# Nanobody substitutions against coenzyme A pyrophosphatase

Target, coenzyme A pyrophosphatase from a Flavobacteriaceae bacterium: MQFHSFLEFVPKIQELPLPGLSEQLTMAPAMRKQLLEKSIINPKNAAVICLFYKGIQGETSFYLIRRSSYPGVHSNQVGFPGGQIDPSDQTPWDAAKRELWEELGISPQQITQIRKITPLYIPPSHFWVDCFLAYSTSKIKLNLDPNEVKEVISVSLVELINIKNSFTDQLENNGNKTPIYILSDNTVWGATAMILAEIKSIILKVLN

Starting nanobody, numbered sequentially along the chain: EVQLVESGGGLVQAGGSLRLSCVASGIDVSKYPIAWYRQPPGNERDWVATIYSGIRAYADSVKGRFTVSRDNAKNTLYLQMNSLEPEDTATYYCWDKAHEIWGQGTLVTVSS

Structure prediction before any mutation:
């Protein structure tokens, strides 16, 4: 999909009824599906952003990142740019823009919000996550923060909409099969895969 | 159009209970996080509770006293409020976190 064609679909993306939980759950780890009667006190808030941009060949692409991690079993996580909302942020969207600038060096003035999509709760970290779709028509020059970002992963929109679900038993430490995406040779799972499932559904509905 | 309509507010004695309802139209409440907020007289809106899937999240101030629940067949959320205190006096709102749509509110007054 060429980026100029993607931009023509933005109004339909903005108005589409969100797919919501049912699409997110298609990629939910087994442990998350078992959280039926969980009571949680004072969860934290975060914001993430899926930024669509024009790739080198004019194709529509977006960024994922491999986070710099603490030592431990959860290292090498692939996710969207973003992070915890802090007191200086006026809105979750402002937090998403601030984190994008801090992590990737992409100026808030270079991006345009498309819409917020269905929020997600992440049990292991106790975050409610607001998820934003956005685009940039500017030439992007990345400036990574090596303390936050180990690497940036460019994913084409065509790769996402053609992706097939895979499974692994190596991630949940209990032998359960975890739904995953393999995107540009990266294993993507958990919250990021759940968000991508909704994004994939949105784009497929707009194209029909 | 998406609409959220709260009901069940009223006057109650301290130590008493009330159940609030939030009836939704234009959305399926089971697909999105729906929250309860409250606005005490002269103050800002405070988050109270959120329900999404099987997750129920609460503010520390209502832990163990309030319970959020959902009836999908009626497309309705509930807030069961027990052991009410005068500090719980507020207008209570439900809020669709995904679509950023507020209800009109229902007033709860807790007398001492």
């Amino acid at each position: 999909m060429q980026f100029h064609s993607f931009l023509e679909f933005v109004p339909k993306i903005q108005e589409l009824p969100l797919p919501g939980l049912s699409e997110q759950l298609t990629m939910a780890p087994a442990m998350r599906k078992q959280l039926l009667e969980k009571s949680i006190i004072n969860p934290k808030n975060a914001a993430v952003i899926c930024l669509f941009y024009k790739g080198i060949q004019g194709e529509t692409s977006f960024y994922l990142i491999r986070r710099s991690s603490y030592p431990g079993v959860h290292s090498n996580q692939v996710g969207f740019p973003g992070g915890q909302i802090d007191p200086s942020d006026q809105t979750p969207w402002d937090a998403a823009k601030r984190e994008l600038w801090e992590e990737l060096g992409i100026s808030p003035q270079q991006i345009t919000q498309i819409r917020k999509i269905t929020p997600l709760y992440i049990p292991p970290s106790h975050f409610w996550v607001d998820c934003f779709l956005a685009y940039s028509t500017s030439k992007i020059k990345l400036n990574l923060d090596p303390n936050e970002v180990k690497e940036v992963i460019s994913v084409s929109l065509v790769e996402l909409i053609n992706i097939k679900n895979s499974f692994t038993d190596q991630l949940e430490n209990n032998g359960n099969k975890t739904p995953i995406y393999i995107l540009s040779d990266n294993t993507v799972w958990g919250a990021t895969a759940m968000i991508l499932a909704e994004i994939k559904s949105i784009i497929l509905k707009v194209l029909n | 159009e998406v609409q959220l309509v709260e009901s069940g507010g009223g006057l109650v004695q301290a130590g008493g209970s009330l159940r609030l309802s939030c009836v939704a139209s234009g959305i399926d409440v089971s697909k999105y996080p729906i929250a309860w907020y409250r606005q005490p007289p002269g103050n800002e809106r405070d988050w109270v509770a959120t329900i999404y899937s099987g997750i129920r999240a609460y503010a520390d101030s209502v832990k163990g006293r309030f319970t959020v629940s959902r009836d999908n067949a009626k497309n309705t959320l509930y807030l069961q409020m027990n052991s009410l205190e005068p500090e719980d006096t507020a207008t209570y709102y439900c809020w669709d976190k995904a679509h950023e749509i507020w209800g009109q509110g229902t007033l709860v007054t807790v007398s001492s």

All structures and binding effects here are model predictions, not experimental findings.

## Y32->R + P33->M + G54->T + I55->M

Q: In the binder's CDR1, Y32 touches target L18 and G20, and P33 touches P119 and W128. In CDR2, G54 grazes target L35–K38 and I55 meets Y121. What if all four change?

A: The mutant ranks far worse and cannot be placed reliably, so no single substitution can be blamed. The starting design remains the template, the best so far.

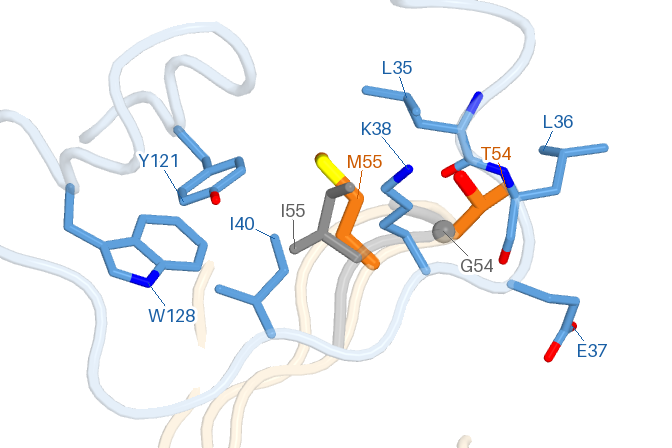
I55->M and G54->T overlaid on the template's pose near target L35–K38 and Y121, with old side chains gray, new ones orange and target residues blue. These views use one predicted model apiece and draw its polar contacts as dashes; only those that persist from model to model count as bonds in the text.

## Y32->F

Q: Binder Y32 lies against target L18 and G20 and hydrogen-bonds to the L18 backbone. What does removing its hydroxyl do?

A: It is expected to help, and F32 joins the template. The hydrogen bond goes, but the ring keeps both neighbors and adds target T118. The site probably suits a nonpolar ring.

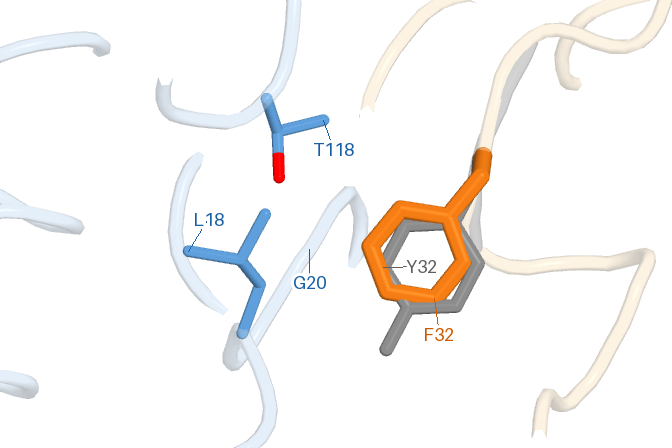
Y32->F beside target L18, G20 and T118.

## K97->R

Q: In CDR3, K97 forms a salt bridge with target D130, touches P119 and W128, and makes a backbone hydrogen bond to K116. How does arginine compare?

A: It ranks better and is carried forward. R97 retains these contacts and adds a hydrogen bond to target N45, probably because its broad guanidinium group can serve several partners.

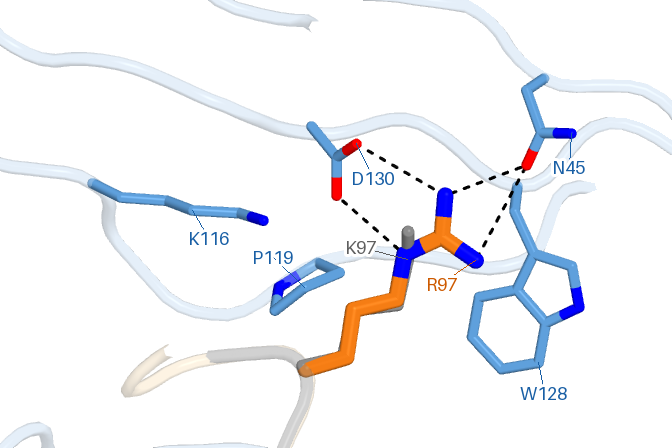
K97->R among target N45, K116, P119, W128 and D130.

## K31->N

Q: CDR1 residue K31 holds target L21 only backbone to backbone. How does asparagine fare?

A: It comes out ahead in the prediction and enters the template. N31 keeps that link, nestles against target G20 and L21, and hydrogen-bonds to S22 and the backbones of P19, L21 and S22. A short amide seems well matched to this exposed main chain.

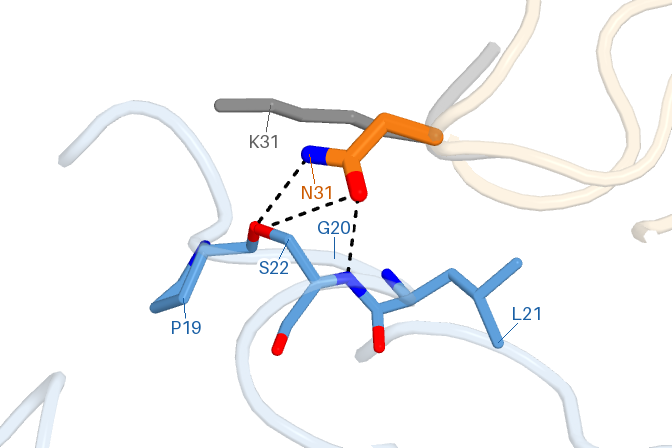
K31->N beside target P19–S22.

## Y52->F + G54->K + I55->R + R56->L

Q: Binder Y52 touches target L21 and W128 and hydrogen-bonds to Q24 and the P19-distal P119 backbone. G54 grazes L35–K38, I55 touches L35, I40 and Y121, and R56 pairs backbones with K38 and I40. What follows from recasting this CDR2 stretch?

A: The change is predicted to be very damaging and is dropped. K54 gains a salt bridge with target E37, but F52 and L56 lose the hydrogen bonds and R55 shifts to L36–S39. The losses may together outweigh the new charge pair.

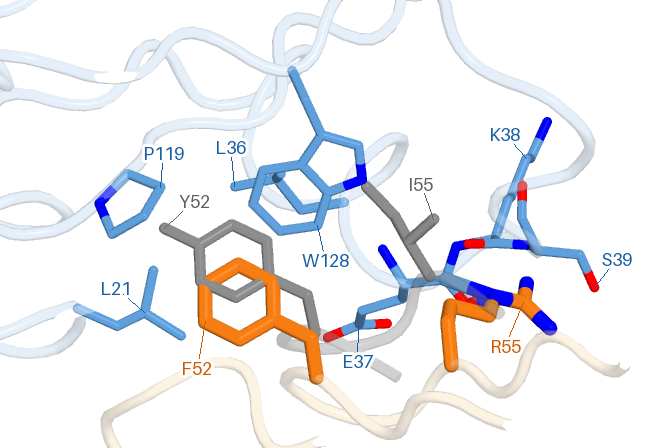
I55->R and Y52->F near target L21, L36–S39, P119 and W128.

## G54->S

Q: Binder G54 only skims target L35–K38. What does serine do here?

A: The ranking hardly moves, so the template keeps glycine. S54 hydrogen-bonds to the target L35 backbone, perhaps merely replacing a bond to water.

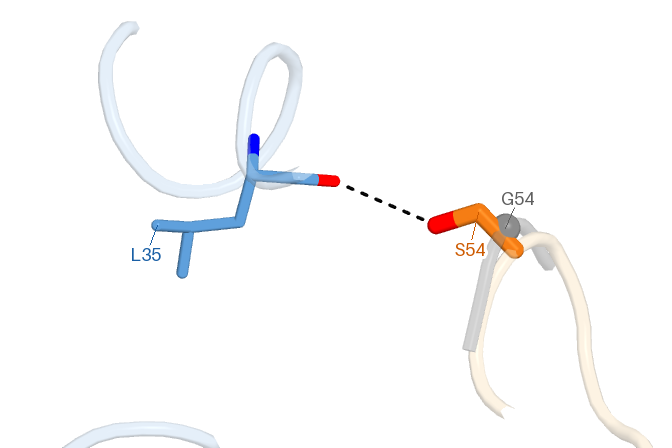
G54->S beside target L35.

## I55->V

Q: Binder I55 rests against target L35, I40 and Y121. Does shortening it matter?

A: Valine is predicted to be tolerated but is not adopted. It keeps I40 and trades the others for contact and backbone bonding with L36, apparently an even exchange.

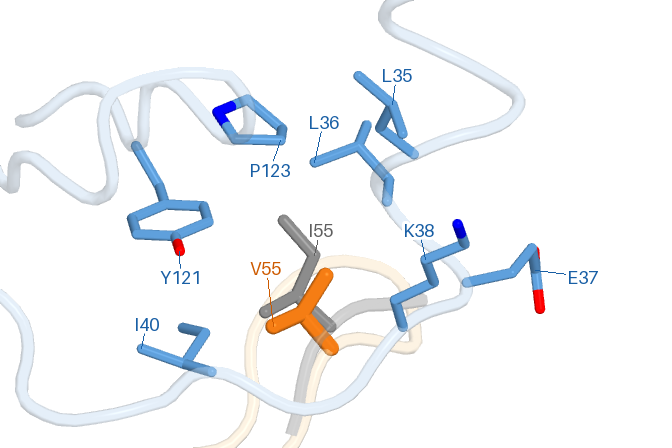
I55->V near target L35, L36, I40 and Y121.

## R56->D

Q: Binder R56 pairs its backbone with target K38 and I40. What if its charge is reversed?

A: The mutant ranks level with the template, which stands. D56 retains the I40 link, suggesting that main chain matters more than charge here.

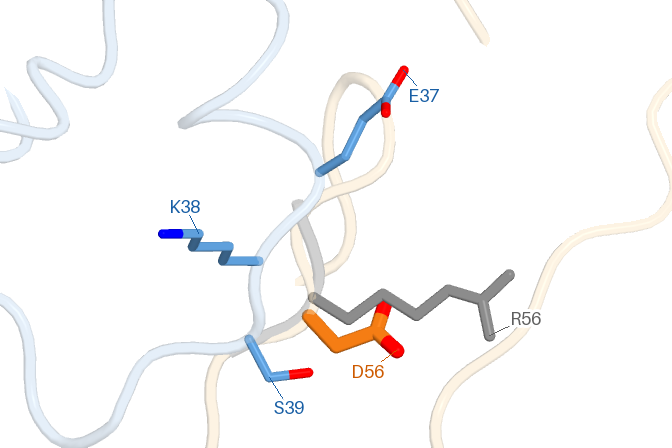
R56->D near target E37, K38 and S39.

## N31->K + F32->Y + S53->A + A98->V

Q: Binder N31 bonds to target P19, L21 and S22, and F32 touches L18, G20 and T118. S53 brushes L21, while A98 meets P119. What is their joint replacement worth?

A: It falls far behind in the prediction and is discarded. K31 has no stable contact, Y32 keeps only L18, and binder P33 and T50 lose target W128. Undoing two helpful substitutions is a likely cause, though neither is isolated here.

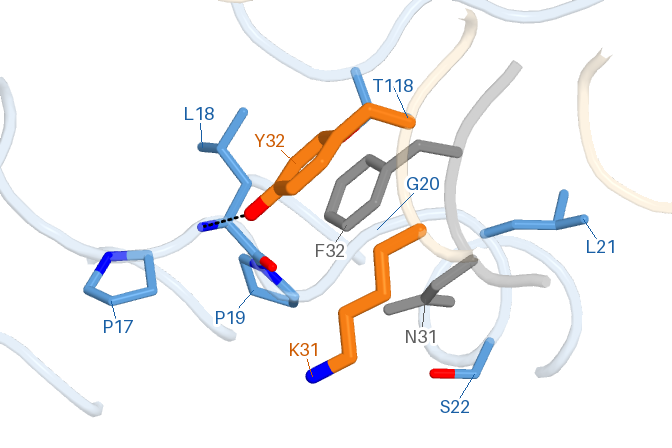
N31->K and F32->Y near target P17–S22 and T118.

## I55->P

Q: How does proline do in place of binder I55, which touches target L35, I40 and Y121?

A: It ranks far worse, with no dependable binding position, and I55 stays. Since valine is tolerated, the likely trouble is proline's rigid backbone and missing amide hydrogen.

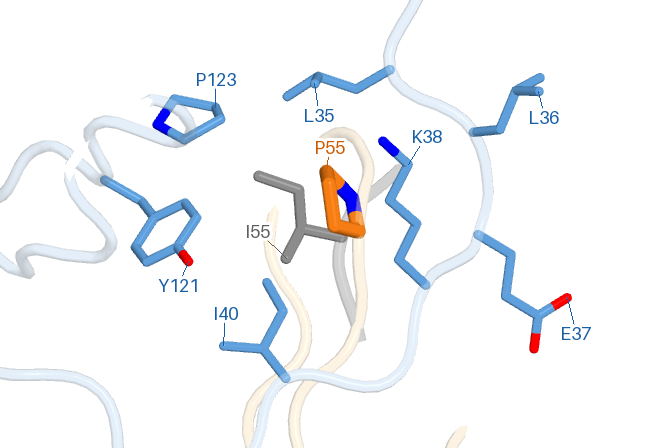
I55->P overlaid on the template's pose near target L35, L36, I40 and Y121.

## R56->H

Q: What happens when histidine replaces binder R56, the backbone partner of target K38 and I40?

A: The prediction is essentially unchanged, as is the template. Like aspartate, H56 preserves the I40 backbone bond, again implying a minor role for the side chain.

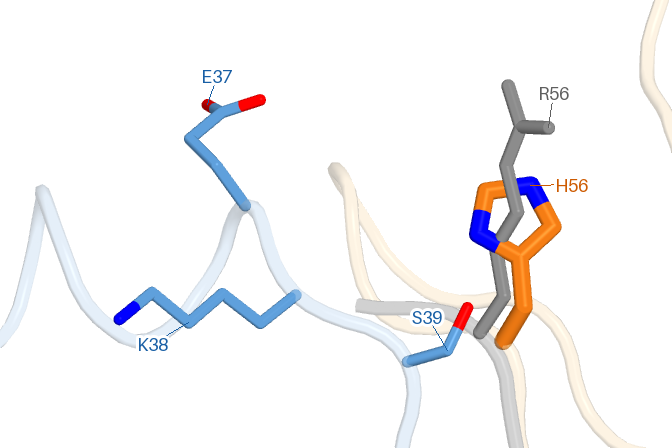
R56->H near target E37, K38 and S39.

## S53->G + G54->S + A57->L + H99->R

Q: Binder S53 and G54 lightly brush target L21 and L35–K38, respectively. A57 touches I40, and H99 in CDR3 touches L18. How does this combination fare?

A: It is predicted to be advantageous, and all four substitutions enter the template. L57 spans target I40, Y121 and W128, while the other three make only faint contact. Filling that hydrophobic patch is a plausible explanation, but leucine is never tested alone.

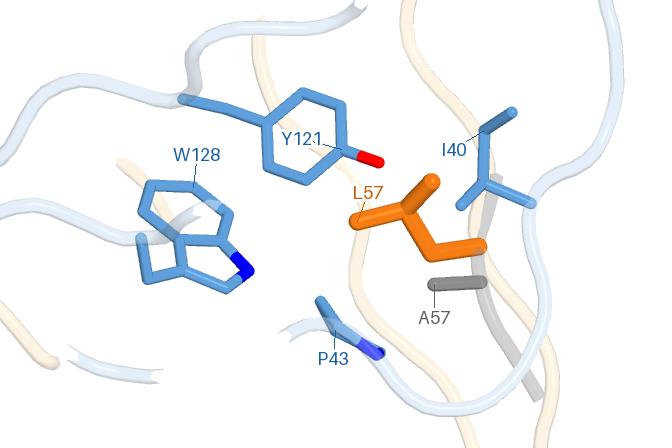
A57->L among target I40, P43, Y121 and W128.

## S54->T

Q: Binder S54 just reaches target L36. What does an extra methyl group do?

A: The mutant ranks about the same, and serine stays. T54 has no lasting contact and binder L57 loses target I40. Position 54 appears peripheral.

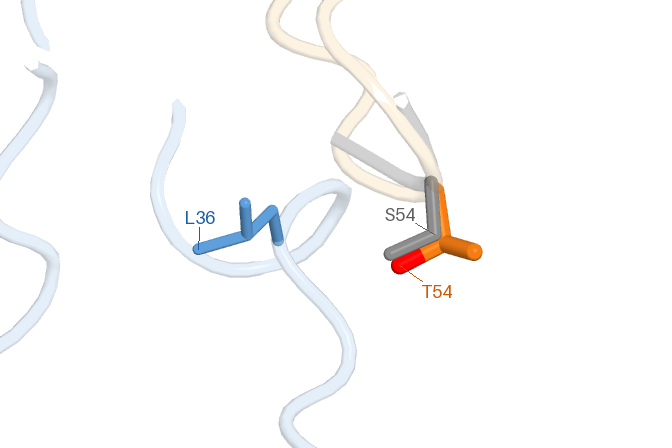
S54->T near target L36.

## A98->T

Q: CDR3 residue A98 now only skims target L18, K116, T118 and P119. How does threonine compare?

A: It is predicted to be neutral and is not kept. T98 settles against P119, but this seems to add little.

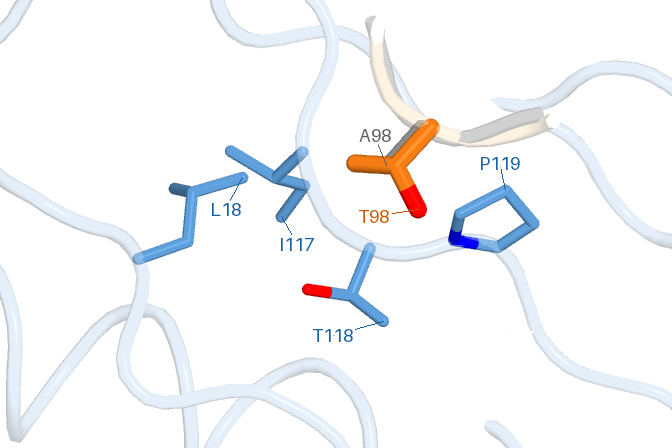
A98->T near target L18, I117, T118 and P119.

## P33->D + G53->L + Y58->I + R99->G

Q: Binder P33 sits against target P119 and W128. G53 grazes L21, Y58 grazes I40–N42, and R99 grazes L18. What comes of changing them together?

A: This is expected to hurt badly, and the template stands. No trustworthy complex emerges. A carboxylate on the nonpolar P119/W128 surface is one suspect among the four substitutions.

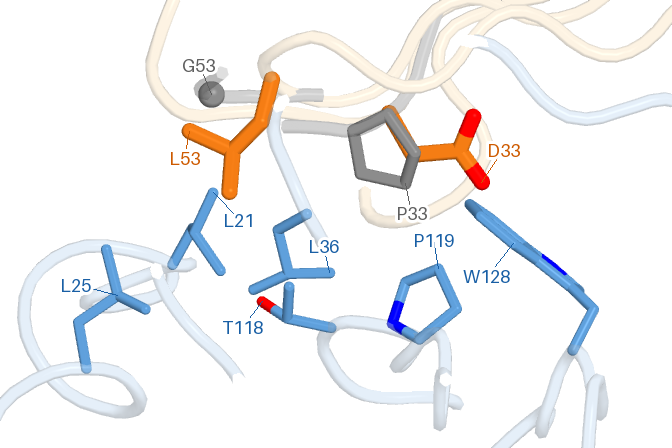
P33->D and G53->L near target L21, L25, P119 and W128.

## A98->P

Q: Binder A98 lies loosely by target L18, K116, T118 and P119. What does proline do there?

A: It ranks worse, so alanine remains. P98 touches P119 just as the tolerated threonine does, so contacts do not explain the drop. Proline may constrain the backbone next to binder R97.

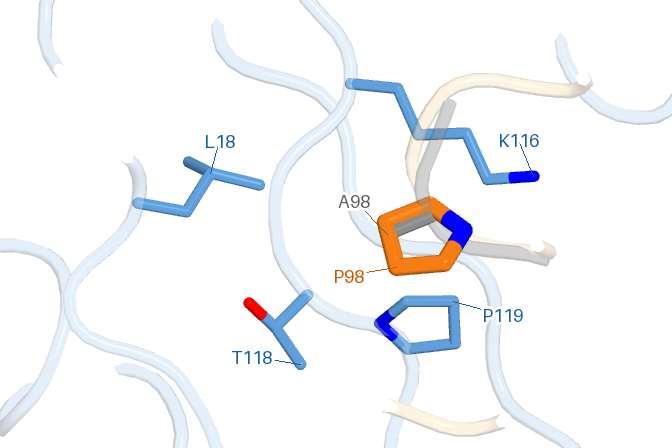
A98->P near target L18, K116, T118 and P119.

## G53->T

Q: Binder G53 has only a glancing contact with target L21. What if it becomes threonine?

A: The two designs come out even, and glycine is retained. T53 skims target L21 and L25, while binder Y52 gains L120 and loses its bond to Q24, and N31 loosens against L21. These shifts may cancel.

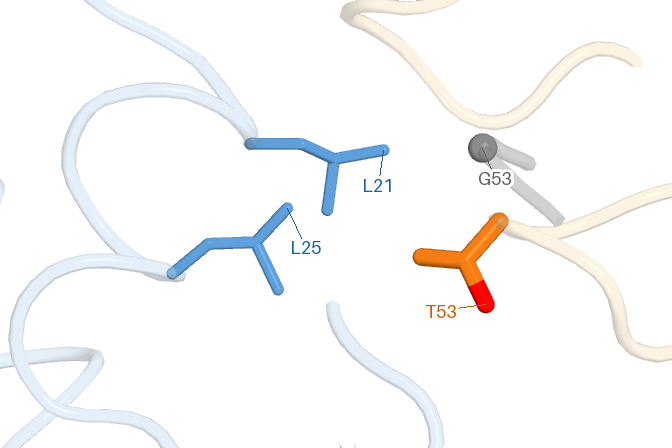
G53->T near target L21 and L25.

## N31->R + F32->S + P33->M + R97->K

Q: Binder N31 and F32 cover target L18–S22 and T118, P33 touches P119 and W128, and R97 engages N45, K116, P119, W128 and D130. What if all are replaced?

A: The mutant ranks far worse, cannot be positioned with confidence, and is set aside. It probably weakens several anchors at once, though their shares cannot be separated.

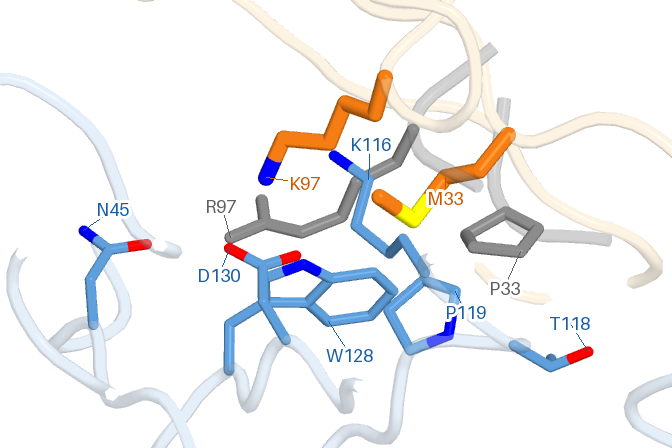
R97->K and P33->M near target N45, P119, W128 and D130.

## The resulting design

The best design carries K31->N + Y32->F + S53->G + G54->S + A57->L + K97->R + H99->R. It ranks far better than the start and has a confidently predicted interface.

Final sequence: EVQLVESGGGLVQAGGSLRLSCVASGIDVSNFPIAWYRQPPGNERDWVATIYGSIRLYADSVKGRFTVSRDNAKNTLYLQMNSLEPEDTATYYCWDRAREIWGQGTLVTVSS

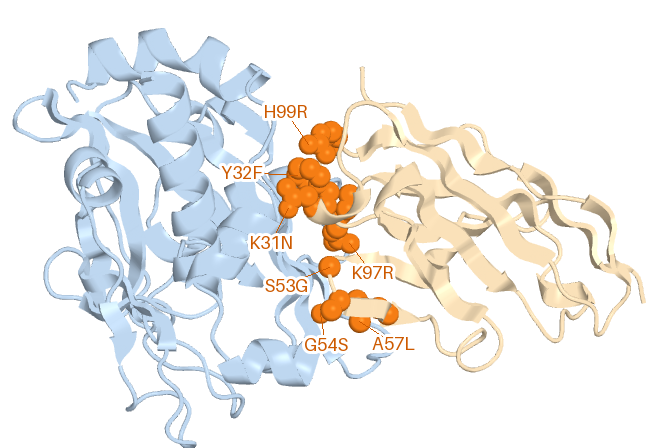
The final complex, with the target pale blue, the binder pale orange and side chains that differ from the start as orange spheres.

## What this target wants

The predictions favor nonpolar cover for target P119, Y121 and W128, supplied by binder P33, T50, Y52, I55 and L57. Y52 also hydrogen-bonds to target Q24 and the P119 backbone. Along target L18–S22, they favor a short amide at binder position 31 and a nonpolar aromatic ring at 32.

Arginine is preferred at binder position 97, where it reaches target D130 and N45. Binder E100 pairs with target K116, and framework residues W47, D60 and K63 meet target I41 and P43, though none of these is varied.

Binder positions 53, 54 and 98 accept some small side chains, and 56 accepts aspartate or histidine, without predicted gain. The predictions argue against proline at 55 or 98 and against replacing several anchors together. Every mutant that alters P33 ranks far worse, though always alongside other substitutions.